Client: The target is an HTH merR-type domain-containing protein from Bacillales.

Target sequence: MSFTIKEASEKVGLSAHTIRFYEKQGLLPLLERDGTGYRTFTTHDIEWLDFISCLRKTDIPLTELKKIMDLTLEGNHTIEARKEILLNHKEVMLEKQRELDRAFQKIEKKVRYFNHLKESTVNHTEPNLIFSCDSDEEI

Starting minibinder: SLEDAMLEAFLDNPDLGADFLNNFQDMPPDVRRFLRGGNDEESDDEFMERLLDRFFERQRARRAAQ

Predicted structure:
């Protein structure tokens, strides 16, 4: 049911120092301590930390995560505002994915051109005519 | 100092501080030693704890000055 900071650290892949930093930044406002003063993490705390960990890998600003937490503490009337924050970040991620896809396509086209060029030189064949479909990718 | 510059950068950009704290142990040992100021008497954990304490102290001071 409850976990230590070491266990939480291992479960979500964050250093204990990072988790303490997140607490001080207001991302863990409901985190409790046991009778001896040690932090205790519920399953909900672990799920939230895992969420933070995943989204930080996509560069969501800490201020945006804090906004979501602050809105959550305000109550259910803020659900649409929380969704908007996440949907805006989703659009950022989708644009990065489109840029990656464009780069992949350029690499594939260049590799095909180099393969064609290699075949022409090995067989002593003239390169393709100047109006080949790969002409704008020639180096 | 390097440490002072790092703390000011983290105060100006907490995202940078979070990434540093989470990735420090994955850095090469010679880089970690360099960031500790070459202090062989201080463990990585002791350095990180001290850095975090200094960050929070400075953050509180900035908030009190507002």
């Amino acid at each position: 049911m409850s976990f230590t900071i070491k266990e939480a650290s291992e479960k979500v892949g964050l250093s204990a120092h990072t988790i303490r930093f997140y607490e001080k930044q207001g991302l863990l406002p409901l985190l409790e301590r046991d009778g001896t003063g040690y932090r205790t993490f519920t399953t909900h705390d672990i799920e939230w930390l895992d969420f933070i960990s995943c989204l930080r890998k996509t560069d969501i600003p800490l201020t945006e995560l804090k906004k979501i937490m602050d809105l959550t503490l305000e109550g259910n009337h803020t659900i649409e505002a929380r969704k908007e924050i996440l949907l805006n970040h989703k659009e950022v991620m989708l644009e990065k994915q489109r840029e990656l896809d464009r780069a992949f396509q350029k690499i594939e086209k260049k590799v095909r051109y180099f393969n064609h060029l290699k075949e022409s030189t090995v067989n002593h064949t003239e390169p393709n005519l100047i109006f080949s479909c790969d002409s704008d990718e020639e180096i | 100092s390097l440490e002072d510059a790092m703390l000011e950068a983290f105060l100006d950009n907490p995202d940078l501080g979070a990434d540093f704290l989470n990735n420090f142990q994955d850095m090469p040992p010679d880089v970690r030693r360099f960031l500790r100021g070459g202090n062989d008497e201080e463990s990585d954990d002791e350095f990180m704890e001290r850095l975090l304490d200094r960050f929070f102290e400075r953050q509180r001071a900035r908030r009190a000055a507002q």

Consultant: Every structure and binding outcome here is a prediction, with no experiment behind it.

Client: Binder N22, in helix 2, rests against target L14 and T18 and hydrogen-bonds with S15 and T18. Does N22Q leave binding intact?

Consultant: Yes, and predicted binding improves. Q22 keeps those hydrogen bonds and adds others to the target's G13 backbone and T18, probably because its amide reaches one carbon farther. Binder L21 also gains contact with target H17. This becomes the parent sequence, on which the next trial builds.

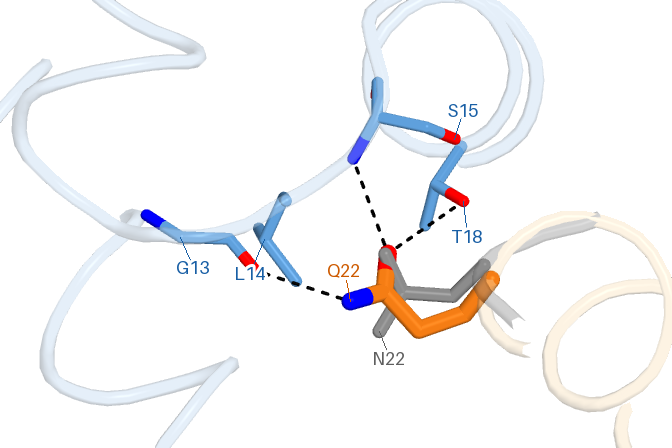
N22Q beside target G13, L14, S15 and T18, with the old side chain gray, the new one orange and target residues blue. In every panel, a dashed line is a polar contact in that particular model; the description keeps to bonds found in a majority of the models.

Client: Binder M48, in helix 4, lies against target H17. Is M48T something I'd regret ordering?

Consultant: Probably; predicted binding gets worse. T48 still meets H17, but binder P14 loses contact with target F21, and binder L21 with H17. A short, branched threonine may support the surrounding packing less well than methionine.

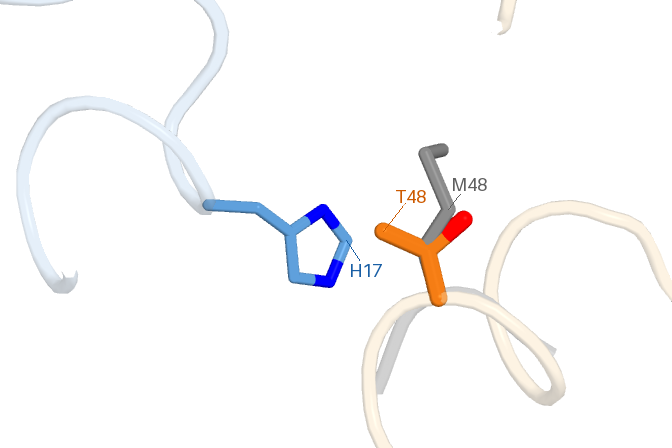
M48T beside target H17.

Client: Binder E49, in helix 4, hydrogen-bonds to target H17 and forms a salt bridge with R20. Does E49Y outperform the parent sequence?

Consultant: No, it is predicted to underperform. Tyrosine contacts both residues and hydrogen-bonds to R20, while binder D45 picks up a hydrogen bond to H17. These gains apparently cannot replace the lost charge pair.

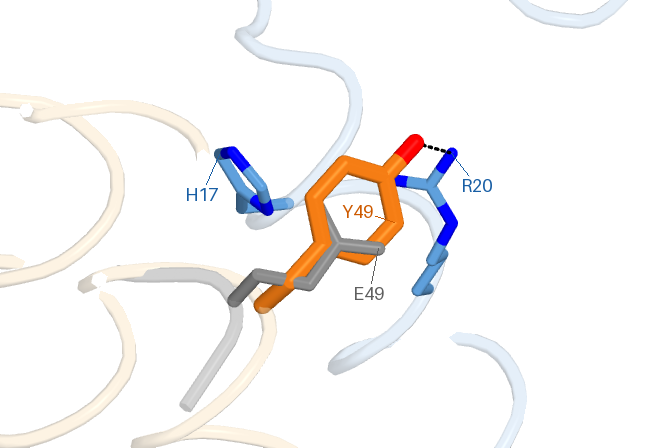
E49Y with target H17 and R20.

Client: Judge M48R, which replaces the binder methionine touching target H17. Does binding drop?

Consultant: Yes, predicted binding drops sharply. No reliable bound arrangement emerges, so there are no new contacts to interpret. A positive charge may be unwelcome so near target H17 and R20.

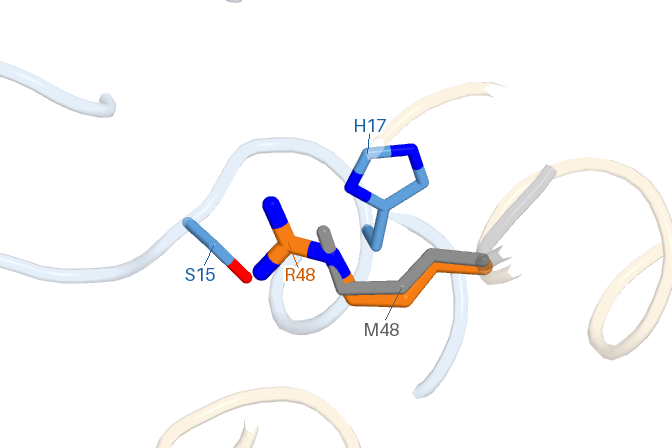
M48R with target S15 and H17.

Client: Binder G17, in helix 2, only grazes target F21. Weaker or stronger with G17W?

Consultant: Far weaker, by prediction. The binder's position on the target becomes uncertain. Tryptophan's double ring may be too bulky for the space, though no contacts are available to confirm that.

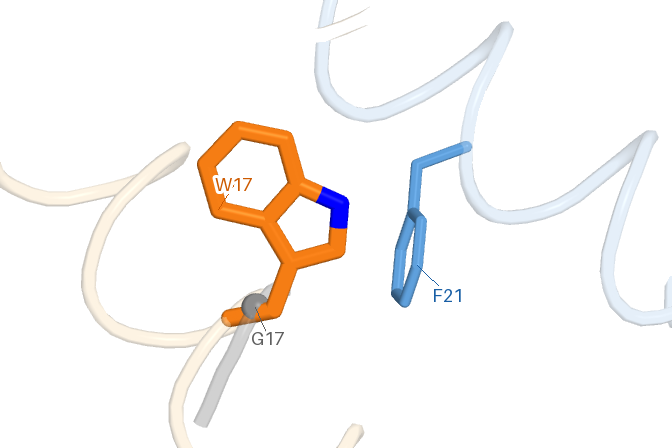
G17W beside target F21.

Client: Would E49I, replacing the binder glutamate that engages target H17 and R20, strengthen the grip?

Consultant: No, it greatly weakens the predicted grip, leaving no trustworthy model of the complex. Isoleucine's side chain can form neither a salt bridge nor a hydrogen bond, and its branching near the backbone may fit poorly too.

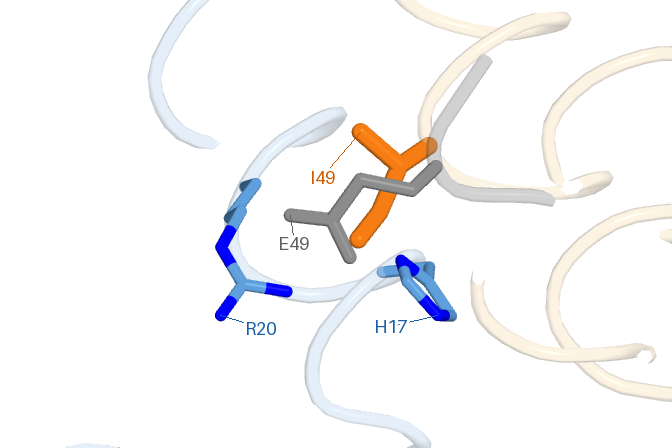
E49I with target H17 and R20.

Client: Does M48K, at the binder's methionine contact with target H17, leave binding intact?

Consultant: No, it severely impairs predicted binding, and the binder cannot be placed with confidence. Lysine is long and flexible like methionine, so its charge is the likely problem, as with arginine.

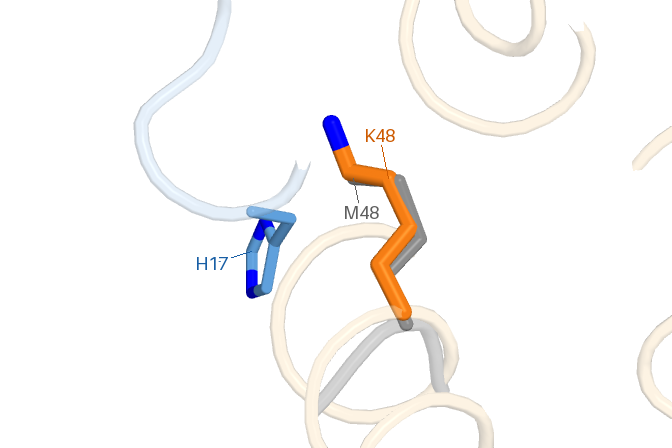
M48K laid onto the earlier design's pose, beside target H17.

Client: Binder F55, in helix 4, sits against target F21. Would I regret ordering F55D?

Consultant: Probably; modelled binding gets worse. D55 only brushes target F21 and Q25, and binder E49 loses its hydrogen bond to target H17. A small, charged group is presumably a poor cover for an aromatic ring.

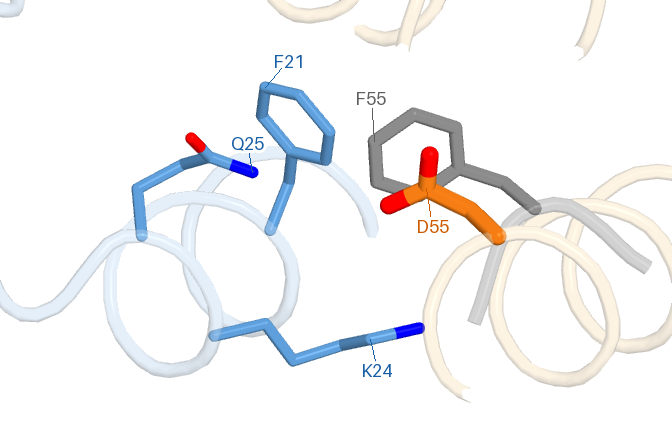
F55D with target F21, K24 and Q25.

Client: Binder D19, in helix 2, forms a salt bridge with target R56. Does D19W outperform the parent sequence?

Consultant: No, it underperforms in the prediction. W19 makes no lasting contact with the target, so the substitution seems to give up a charge pair for nothing in return.

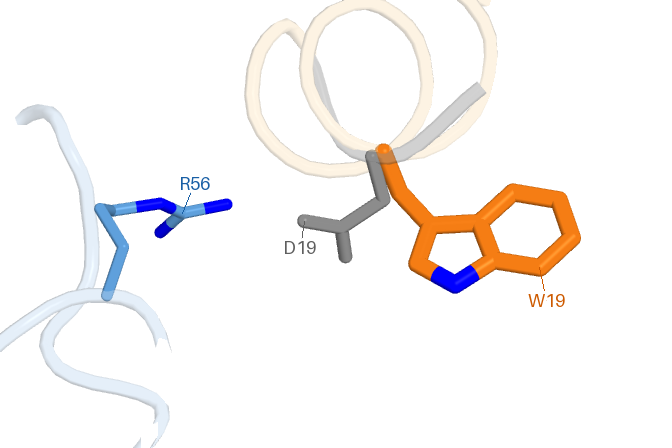
D19W beside target R56.

Client: Judge E49K, where the binder's glutamate bonds with target H17 and R20. Does binding drop?

Consultant: Yes, computed binding drops steeply, and no dependable binding mode remains. Reversing the charge probably turns attraction to R20 into repulsion.

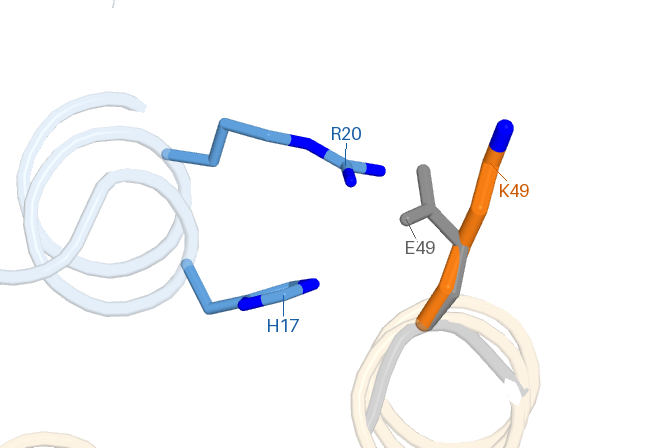
E49K laid onto the earlier design's pose, with target H17 and R20.

Client: Weaker or stronger: the binder with G17F, at the glycine that hardly reaches target F21?

Consultant: Stronger, by prediction. F17 settles against target F21, although binder P14 loses contact with F21, binder L52 with target R20, and binder E49 its hydrogen bond to target H17. A single ring plausibly fills space that cannot accommodate tryptophan. G17F joins N22Q in the parent sequence.

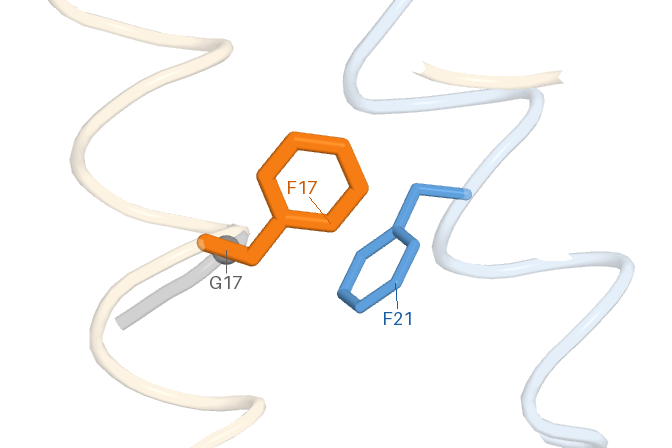
G17F beside target F21.

Client: Binder E49 now has only its salt bridge to target R20. Would E49H strengthen the grip?

Consultant: No, it weakens the modelled grip. H49 makes only glancing contact with target H17 and R20. Histidine is mostly uncharged at neutral pH, so the missing salt bridge is again the likely cost.

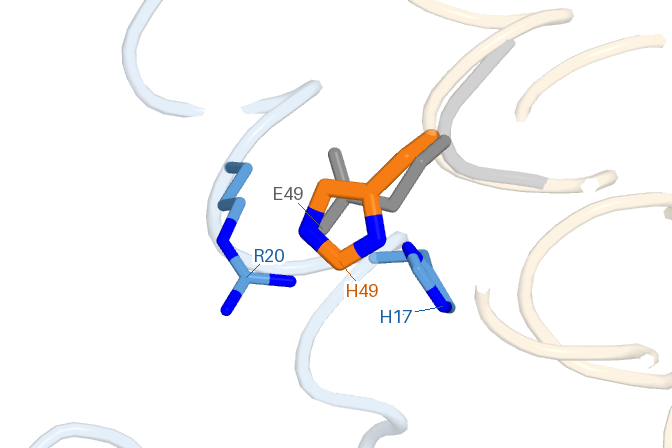
E49H with target H17 and R20.

Client: Binder R58, in helix 4, has no persistent contact with the target. Does R58A leave binding intact?

Consultant: Yes, predicted binding is essentially untouched. A58 has no steady contact either, which probably explains the tolerance. Elsewhere, binder E49 regains its hydrogen bond to target H17, and binder D15 loses contact with target P61. The substitution is not carried forward.

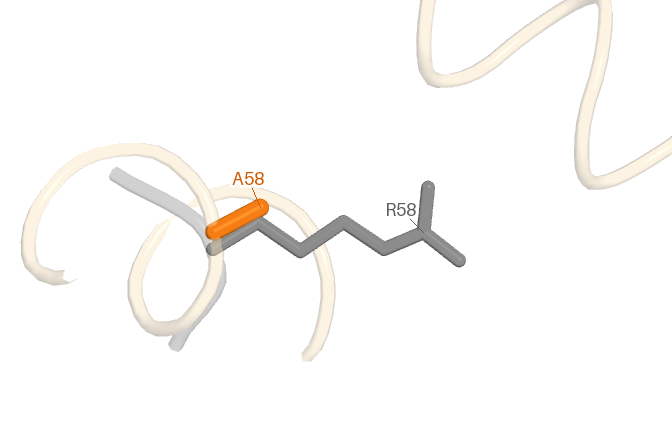
R58A on the binder, with no target residue close enough to draw.

Client: Is E49M, replacing the binder's salt-bridge partner for target R20, something I'd regret ordering?

Consultant: Probably; binding is expected to worsen. M49 leans on target H17 but has no charge to offer R20. Having roughly glutamate's length does not seem to be enough.

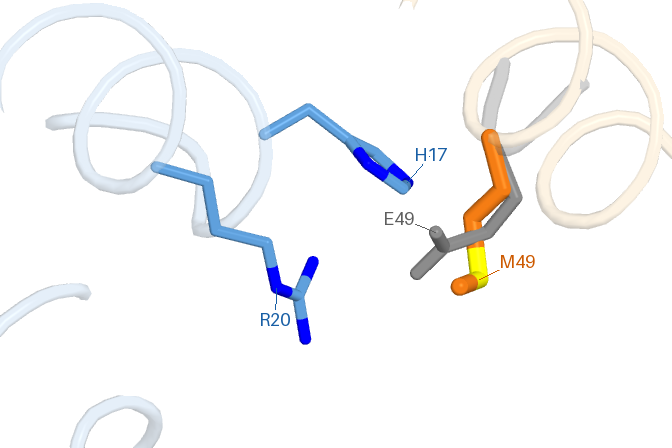
E49M with target H17 and R20.

Client: Binder Q59, in helix 4, hydrogen-bonds to target Q25. Does Q59R outperform the parent sequence?

Consultant: No, it is predicted to underperform. R59 still bonds to Q25 and adds a hydrogen bond to the backbone of target K24, so the contacts do not explain the loss. Placing a positive charge near that lysine is one possible cause.

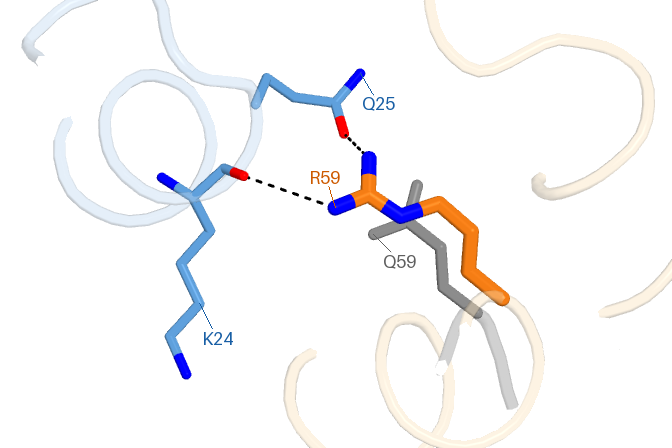
Q59R with target K24 and Q25.

Client: Binder F56, in helix 4, nestles against target F21 and K24. Judge F56Y: does binding drop?

Consultant: Yes, predicted binding drops. Y56 keeps the contact with K24 but loses F21. Accommodating the added polar hydroxyl may shift the ring away from its aromatic partner.

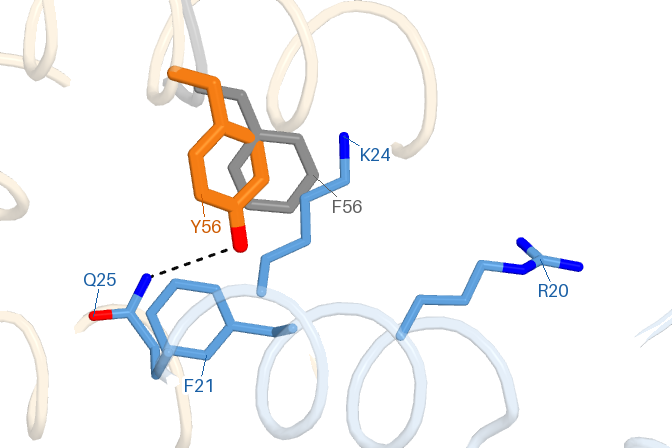
F56Y with target R20, F21, K24 and Q25.

Client: Weaker or stronger: the binder with E49D, at the glutamate paired with target R20?

Consultant: Stronger, in the prediction. D49 keeps the salt bridge and also hydrogen-bonds to target H17, while binder L52 regains contact with R20. The shorter side chain may hold the same negative charge where it serves both partners. E49D enters the parent sequence.

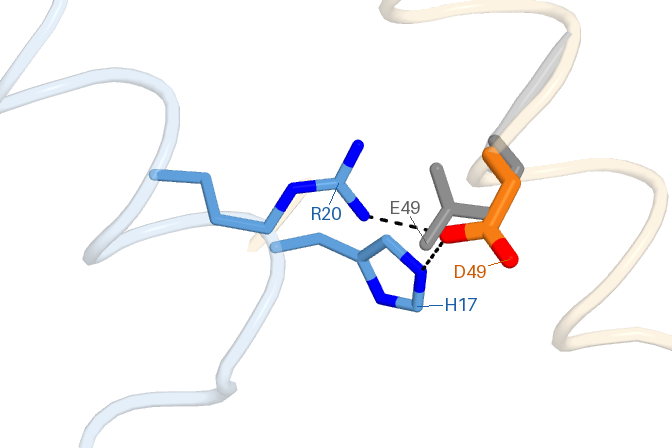
E49D with target H17 and R20.

Client: Binder P14, in helix 2, now just skims target F21 and L62. Would P14L strengthen the grip?

Consultant: Yes, it strengthens predicted binding. The binder's new L14 presses against target F21, though binder D15 loses its packing against target L62. Leucine probably extends the hydrophobic cover over F21 farther than proline can. P14L is kept.

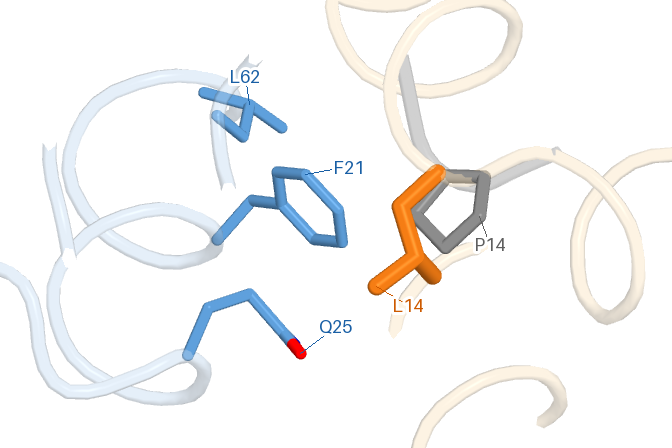
P14L with target F21, Q25 and L62.

Client: Which design is best overall?

Consultant: The one carrying P14L/G17F/N22Q/E49D. Its predicted binding is far better than the starting design's, and its interface is modelled with confidence.

Final sequence: SLEDAMLEAFLDNLDLFADFLQNFQDMPPDVRRFLRGGNDEESDDEFMDRLLDRFFERQRARRAAQ

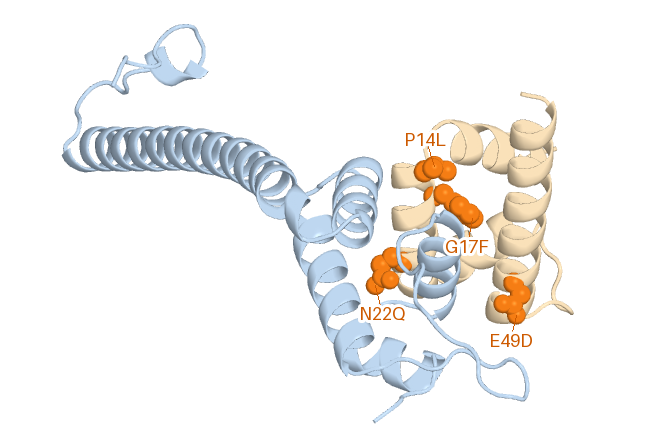
The whole final complex, with the target pale blue, the binder pale orange and the side chains of P14L/G17F/N22Q/E49D as orange spheres.

Client: What does this target want from a binder?

Consultant: The predictions favor a hydrophobic enclosure for target F21, built from binder L14, F17, A18 and L21 in helix 2 and L52, F55 and F56 in helix 4. Fit matters as well as hydrophobicity: leucine is favored at binder position 14, and phenylalanine at 17, 55 and 56. Beside this cluster, binder M48 lies against target H17 and fares better than every replacement tried.

Around that core, the predictions favor acidic side chains facing the target's arginines: binder D15 and D19 for R56, and binder D49 and D53 for R20. At position 49, aspartate beats glutamate, and every nonacidic replacement tried falls short. Glutamine suits binder position 22, where it reaches the target's G13 and S15 backbone, and position 59, where it bonds to target Q25. The roles of binder D15, A18, L21, L52 and D53 rest on modelled contacts alone, since no trial changes them.

The predictions argue against positive charge at binder positions 48, 49 and 59, threonine at 48, tryptophan at 17 or 19, aspartate at 55 and tyrosine at 56. They favor preserving the charge pairs while fitting nonpolar side chains closely around target F21.